Substitutions in an antibody Fv modelled against a Nostoc tryptophan-rich protein

The target is a tryptophan-rich protein from Nostoc, or possibly one domain of it, with the sequence: MTKKQKFPYLLGSKWTAQKKVDGWRHFQVVNRKNQGKWVYAEMVAACDPKVRFWINAKLLQDNSQWQAGWQTLQQIDELQQS

The starting Fv, numbered sequentially along each chain (H: marks heavy-chain residues, L: light-chain residues, and no prefix the target's), is: VH: DVKLVESGGGLVKPGGSLKLSCAASGFTFSDAFMSWVRQTPEKRLEWVAIIWSDGSGTYYSDSVKGRFTISRDNAKNTLYLQMSSLKSEDTAMYYCTRRDFDDDEDLYIAYWGQGTSVTVSS VL: DIQMTQSPASLSASVGETVTITCRASGNIYSSLAWYQQKQGKSPQLLVYNANTLADGVPSRFSGSGSGTQYSLKINSLQPEDFGSYYCQHNDLTSSTFGGGTKLEIK

Backbone model:
Amino acid sequence: MTKKQKFPYLLGSKWTAQKKVDGWRHFQVVNRKNQGKWVYAEMVAACDPKVRFWINAKLLQDNSQWQAGWQTLQQIDELQQS
Amino acid sequence: DVKLVESGGGLVKPGGSLKLSCAASGFTFSDAFMSWVRQTPEKRLEWVAIIWSDGSGTYYSDSVKGRFTISRDNAKNTLYLQMSSLKSEDTAMYYCTRRDFDDDEDLYIAYWGQGTSVTVSS
Amino acid sequence: DIQMTQSPASLSASVGETVTITCRASGNIYSSLAWYQQKQGKSPQLLVYNANTLADGVPSRFSGSGSGTQYSLKINSLQPEDFGSYYCQHNDLTSSTFGGGTKLEIK
């Protein structure tokens, strides 16, 4: 295990938006690209392939917006308690 | 009633080709994510290929990548698997499957067809 | 890639007994796990999805549990129709992984 890899296994990784994006919570990274010094991830909604967009992969590190894995409604609610 | 009926299996020599078909009925096919799953003679289940509802994404297991092509015709409610460069390891029962999402947006195989048998033998 | 290890590979039990089948994922799958039953000569059928939700028509003697990397299927009070093979599966949009299967036989 190397601590220097920021996005190990980014391609294929599964994510839960903490607030719905275009009506969906579960997303998967289906593509990646470098643009300059930045890494971008193409996110696709699990339930609707028409909902897809590119983001700077660094944003996936923001736990207030993204959590790893496809989490259940109960798991999301538990994470959002005050 | 959801029905998935596979066809096109048979006996073929190594290096040969086959095209499998799956006729779907009882649901809106163009909304469904579909896949092919095979069962080996040892009774192991192996995923083969995945296709998204609109055909915009296709994915293959490493064992078949470059040799098999999944496709769909949403106007005919039919899923296909074109198999080329067949090997003895491809001998299996091939199932057409419909993949569903639940209210938690979790993905699983909701329906399996009856299967079509493919035997690759000298 | 997530890999699924299912155990035991085979199991003998009598009608009325309780059995447990387990699956271990190589990484956290966040309860994204399904169980299938296959009776001799038939295609597989869904039993459980989302780790613990029974599919329509599945008897309540079946239950799924687990979180993280460890998941189980429990069958209480085995009936003659429960003998066959059982498979766990993890899915996503671009891949799928099955456990190796468990053959449940009448003792």

All structures and effects on binding described here are computed estimates, and none has been tested by experiment.

Round 1 introduces H:D106N in CDR-H3, which is predicted to weaken binding. The aspartate only grazes target H26, and the model cannot place the asparagine variant reliably. So marginal a contact does not explain the loss.

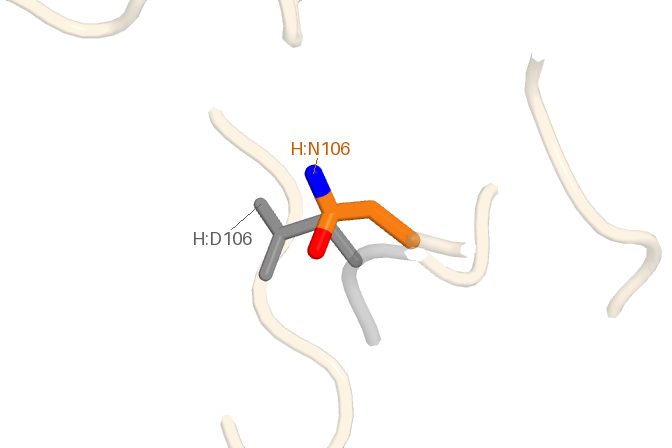
H:D106N, with the old side chain gray and the new one orange; target residues, blue in the close-ups, are too distant to appear here. These views use one predicted model apiece and draw its polar contacts as dashes; the text goes by what most predictions agree on, which may be fewer bonds.

In round 2, H:W52L is predicted to impair binding severely. The CDR-H2 tryptophan lies against target V30, V44 and P49, whereas the leucine variant has no dependable binding geometry. Leucine is also hydrophobic, but is probably too small to cover all three residues.

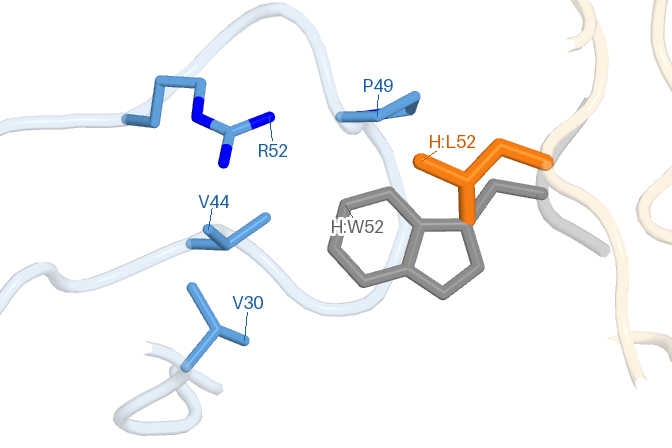
H:W52L overlaid on the earlier pose, with target V30, V44, P49 and R52.

With L:L93S in round 3, the modelled interaction gets much weaker. This CDR-L3 leucine hydrogen-bonds to target Q28 through its backbone and rests against Q28, V44, A46 and W70. The serine variant's placement is uncertain, plausibly because a small polar group leaves this largely nonpolar patch unfilled.

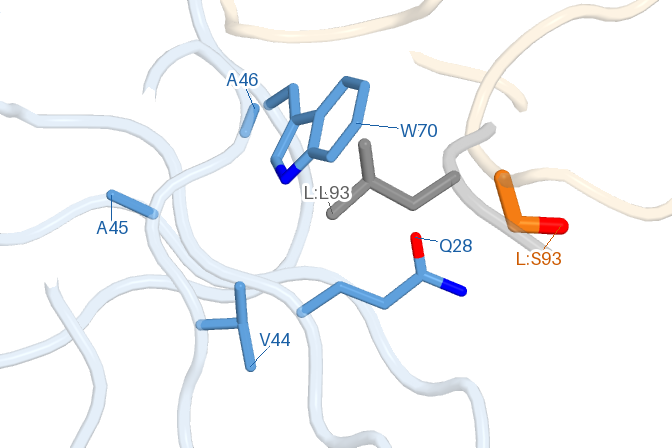
L:L93S overlaid on the earlier pose, with target Q28, V44, A46 and W70.

Round 4 combines H:S56I and L:L93I, and the pair is predicted to weaken binding greatly. H:S56 in CDR-H2 only brushes target P49 and R52, while L:L93 has the extensive contacts just described. No reliable complex emerges, and this round cannot divide the loss between the substitutions.

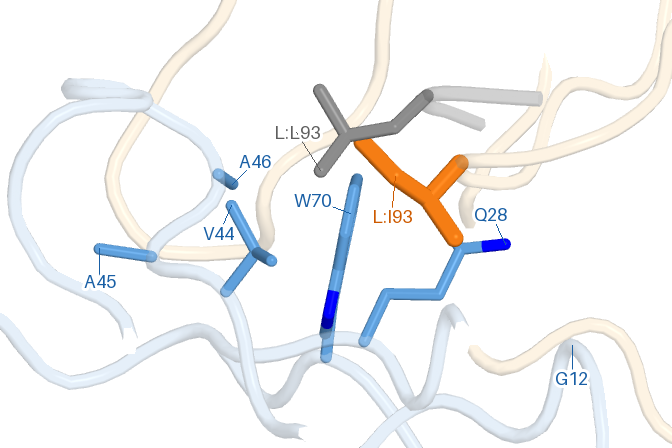
L:L93I overlaid on the earlier pose, with target Q28, V44, A46 and W70.

L:D92L, in round 5, is predicted to impair binding sharply. The CDR-L3 aspartate sits against target K14, Q28 and W70 and hydrogen-bonds to Q28; with leucine, the binding mode is unresolved. A hydrocarbon side chain can neither accept a hydrogen bond nor complement the lysine's charge, which may account for the result.

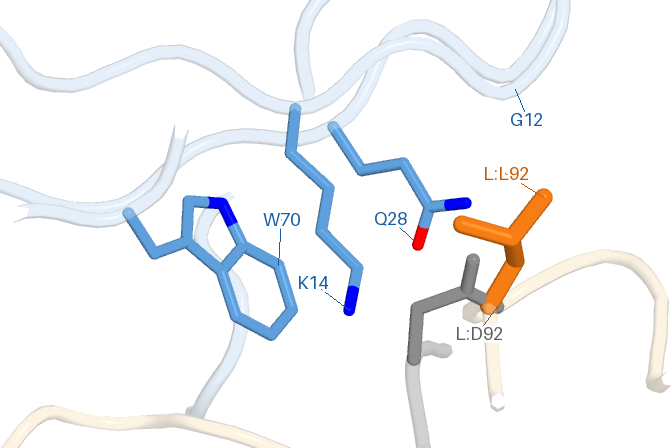
L:D92L with target G12, K14, Q28 and W70.

Round 6 tests H:W52Y, and the modelled interaction gets weaker. The variant cannot be positioned with confidence, although the penalty is smaller than with leucine. An aromatic ring may partly replace tryptophan over target V30, V44 and P49, with the larger indole fitting best.

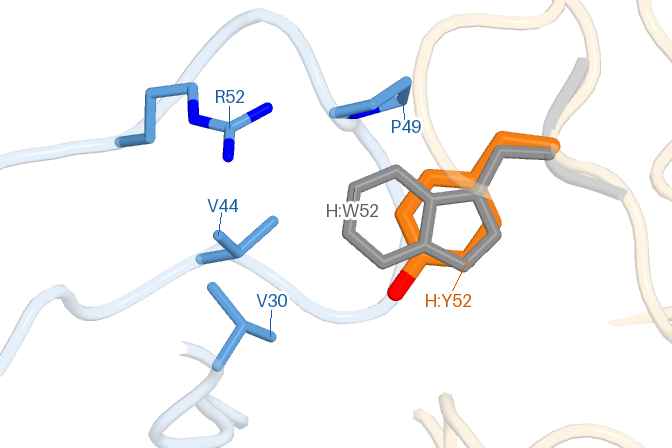
H:W52Y overlaid on the earlier pose, with target V30, V44, P49 and R52.

In round 7, H:D54Y and H:D103Y together are predicted to weaken binding substantially. H:D54 in CDR-H2 touches target P49 and forms a salt bridge with K50, while H:D103 in CDR-H3 lies at the fringe of R25 and L73. The variant has no trustworthy pose. Removing two acids near basic target residues is a possible cause, but neither change is tested alone.

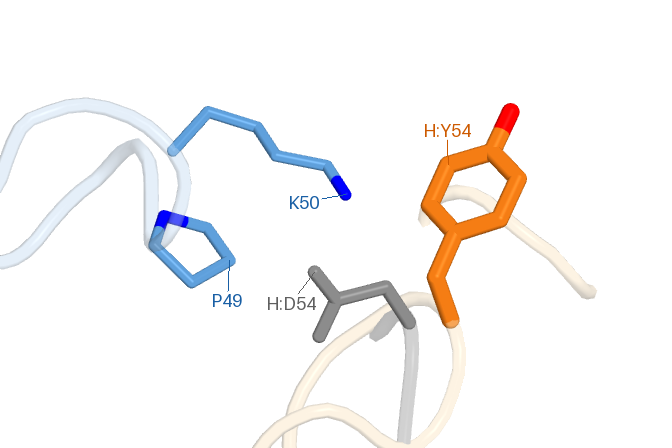
H:D54Y overlaid on the earlier pose, with target P49 and K50.

Round 8 makes H:Y59I in CDR-H2, which is predicted to impair binding. The tyrosine makes only glancing contact with target V30, and the isoleucine variant's orientation is uncertain. The contacts offer no clear explanation.

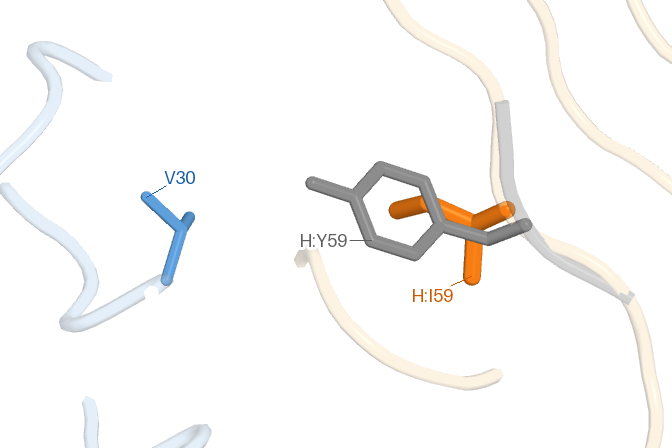
H:Y59I overlaid on the earlier pose, with target V30.

When round 9 pairs H:F33D with H:L107I, the modelled interaction gets far weaker. H:F33 in CDR-H1 rests on target P49, and H:L107 in CDR-H3 just reaches W70. The variant settles into no reliable arrangement. Exchanging a ring for a charge beside proline seems unfavorable, though the second substitution may contribute.

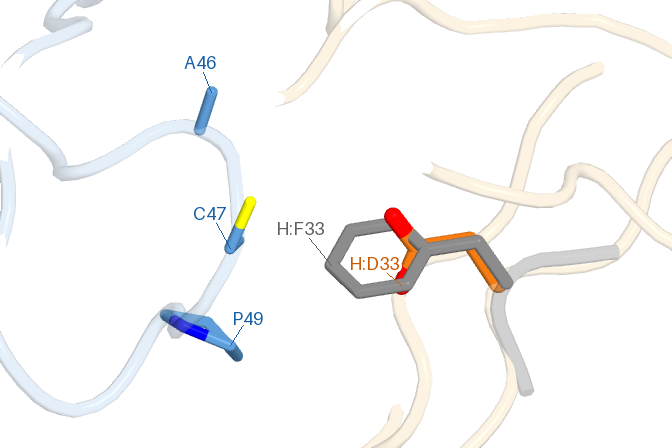
H:F33D overlaid on the earlier pose, with target A46, C47 and P49.

Round 10 tests H:F33Y, which is predicted to strengthen binding greatly. Tyrosine keeps the contact with target P49 and adds a hydrogen bond to the backbone of A46. The added hydroxyl probably anchors the ring to this target loop at no cost in packing. This variant becomes the working design.

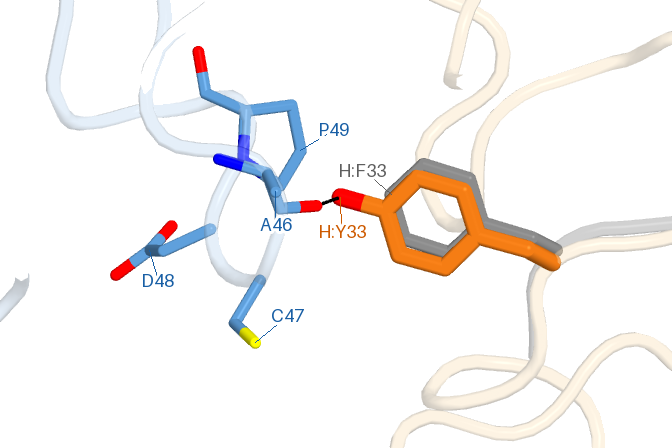
H:F33Y with target A46, C47, D48 and P49.

In round 11, L:L93I alone is predicted to impair binding severely. In the working design, leucine contacts target Q28, A46 and W70 and keeps its backbone hydrogen bond to Q28; the isoleucine variant cannot be placed dependably. The two residues are isomers, so shape is the likely issue, with isoleucine branching closer to the backbone.

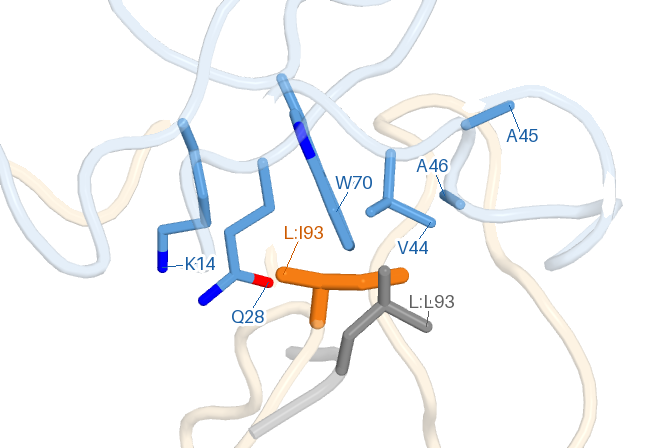
L:L93I overlaid on the earlier pose, with target Q28, V44, A46 and W70.

H:E105T follows in round 12, and the modelled interaction gets weaker. The CDR-H3 glutamate lies along target W24, R25, H26 and C47, hydrogen-bonding to the backbone of R25 and H26, while its own backbone also bonds to H26. Threonine retains only packing against H26, and appears too short to reach the rest. Neighboring H:D104 gains contact with W24 and H26, including a hydrogen bond to the latter, but loses T72.

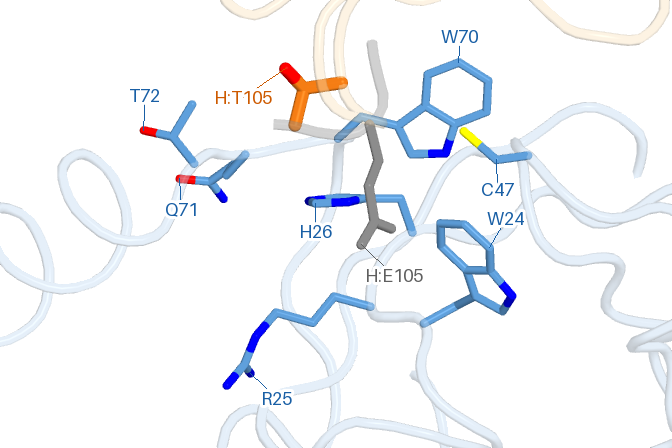
H:E105T with target W24, R25, H26, C47 and T72.

Round 13 combines H:D106H and L:L93I, which together are predicted to weaken binding markedly. The Fv adopts a different pose. H:D106 hydrogen-bonds to target H26 in the working design, whereas the histidine lies against L73. Isoleucine touches H26 and W70, losing leucine's contacts with Q28 and A46. Since L:L93I is unfavorable alone, the histidine's own effect is unclear.

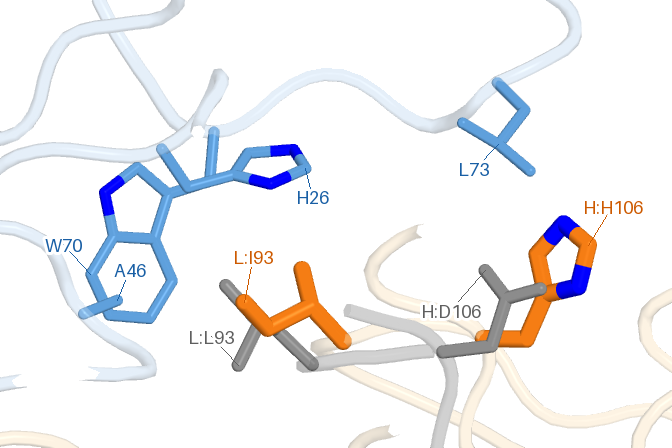
L:L93I and H:D106H, with the old binder overlaid on the new pose, beside target H26, A46, W70 and L73.

Round 14 brings H:E105D and L:L93M, and the modelled interaction gets much weaker. No credible pose is found. Aspartate keeps the charge but may fall short of the backbone of target R25 and H26, and flexible methionine may fit less snugly than leucine against Q28, A46 and W70. Either or both could be responsible.

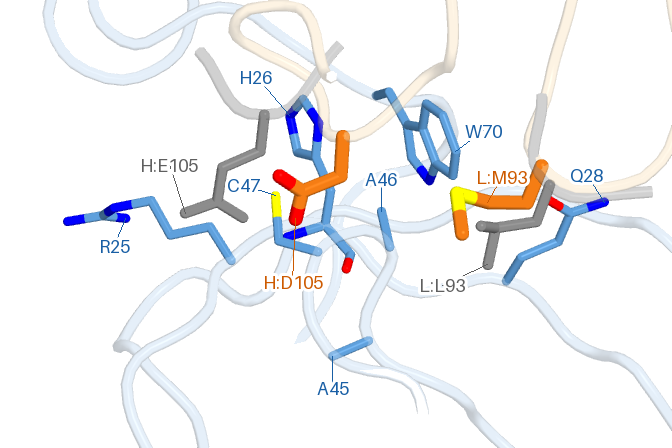
H:E105D and L:L93M overlaid on the earlier pose, with target R25, H26, Q28, A46 and W70.

In round 15, H:W52Y with L:Y30N is predicted to impair binding strongly. L:Y30 in CDR-L1 covers target A68, G69 and Q71 and hydrogen-bonds to the backbone of A68. The variant's binding geometry is undetermined. Asparagine would offer less surface, but H:W52Y already carries a penalty in round 6, so the loss cannot be assigned to the light chain alone.

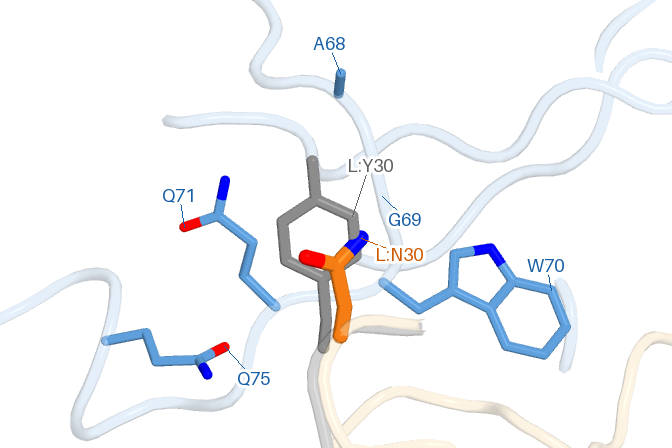
L:Y30N overlaid on the earlier pose, with target A68, G69, Q71 and Q75.

H:Y33V and L:T94Y, paired in round 16, are predicted to weaken binding greatly. The model gives no firm placement. Valine lacks both the ring that meets target P49 and the hydroxyl that can reach A46, while a bulky tyrosine in CDR-L3 may disrupt the hydrogen bond from L:T94 to Q28. Their effects are not separated.

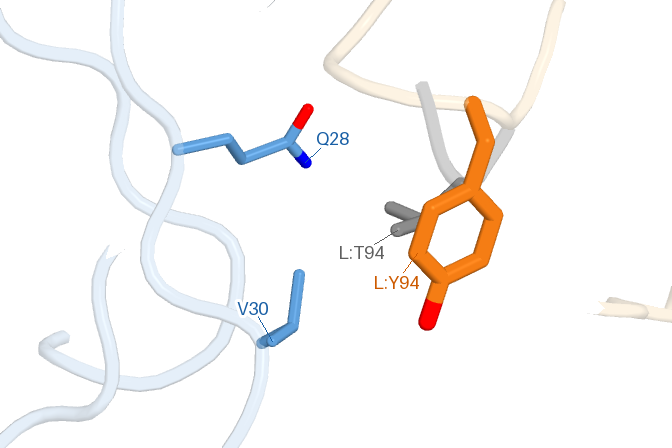
L:T94Y overlaid on the earlier pose, with target Q28 and V30.

Round 17 combines H:F101W and H:D106L in CDR-H3, and the pair is predicted to improve binding. Phenylalanine contacts target A46 and C47, while tryptophan contacts W24 and C47. Leucine trades the aspartate's hydrogen bond to H26 for packing against H26 and W70. H:Y33 also gains contact with A46 and C47 and a hydrogen bond to the backbone of D48. Better coverage of the target's aromatic residues may underlie the gain, though neither substitution can be credited alone. Both join H:F33Y in the working design.

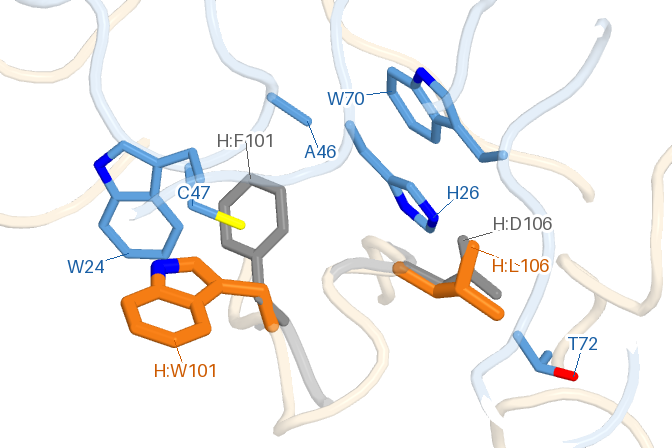
H:F101W and H:D106L with target W24, H26, A46, C47 and W70.

Round 18 applies L:L93I to this working design, and the modelled interaction gets weaker. Isoleucine reproduces leucine's backbone hydrogen bond to target Q28 and its packing against Q28, V44 and A46. However, H:Y33 loses its packing on A46 and its hydrogen bond to D48, suggesting that the altered shape disturbs the neighboring fit. Leucine is retained.

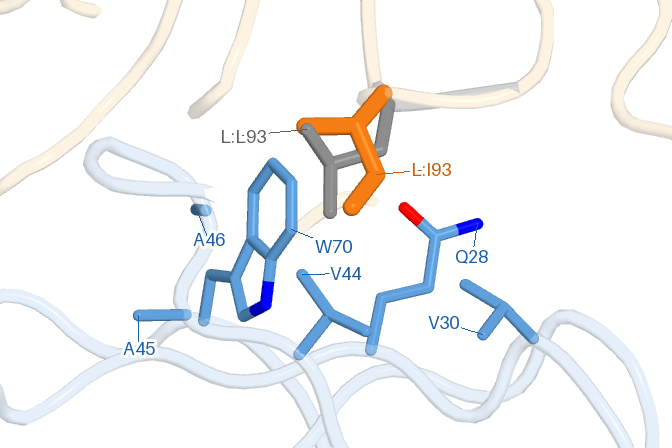
L:L93I with target Q28, V44, A46 and W70.

The best design overall is that of round 17, carrying H:F33Y, H:F101W and H:D106L. It has a confidently modelled interface and is predicted to bind much more strongly than the starting Fv. Its sequence is: VH: DVKLVESGGGLVKPGGSLKLSCAASGFTFSDAYMSWVRQTPEKRLEWVAIIWSDGSGTYYSDSVKGRFTISRDNAKNTLYLQMSSLKSEDTAMYYCTRRDWDDDELLYIAYWGQGTSVTVSS VL: DIQMTQSPASLSASVGETVTITCRASGNIYSSLAWYQQKQGKSPQLLVYNANTLADGVPSRFSGSGSGTQYSLKINSLQPEDFGSYYCQHNDLTSSTFGGGTKLEIK

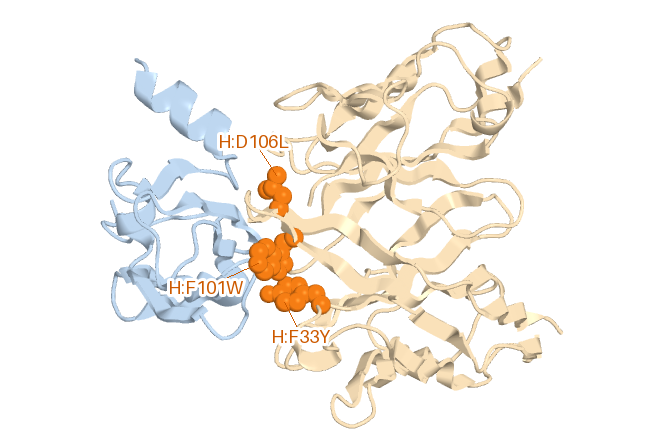
The final complex, with the target pale blue, the binder pale orange and side chains that differ from the start as orange spheres.

For this target, the predictions favor closely fitted hydrophobic side chains around V30, V44, A46 and P49. H:W52 supplies a broad ring, L:L93 a branched shape that no tested replacement matches, and H:Y33 a ring with a hydroxyl that reaches the target backbone. H:W101 and H:L106 are favored as a pair against target W24, C47, H26 and W70.

The favored polar contacts are a long acidic side chain at H:E105 for the backbone of target R25 and H26, and an acid at L:D92 beside K14 and Q28. H:D104 also bonds to R25, H26 and L73 but is never varied, and L:Y30, L:T94 and H:D54 are changed only in pairs, so their individual importance is less certain. The predictions argue against shrinking H:W52 or H:E105, making L:D92 nonpolar, or replacing L:L93 even with its isomer. They also caution against treating lightly contacting positions such as H:Y59 as free to change.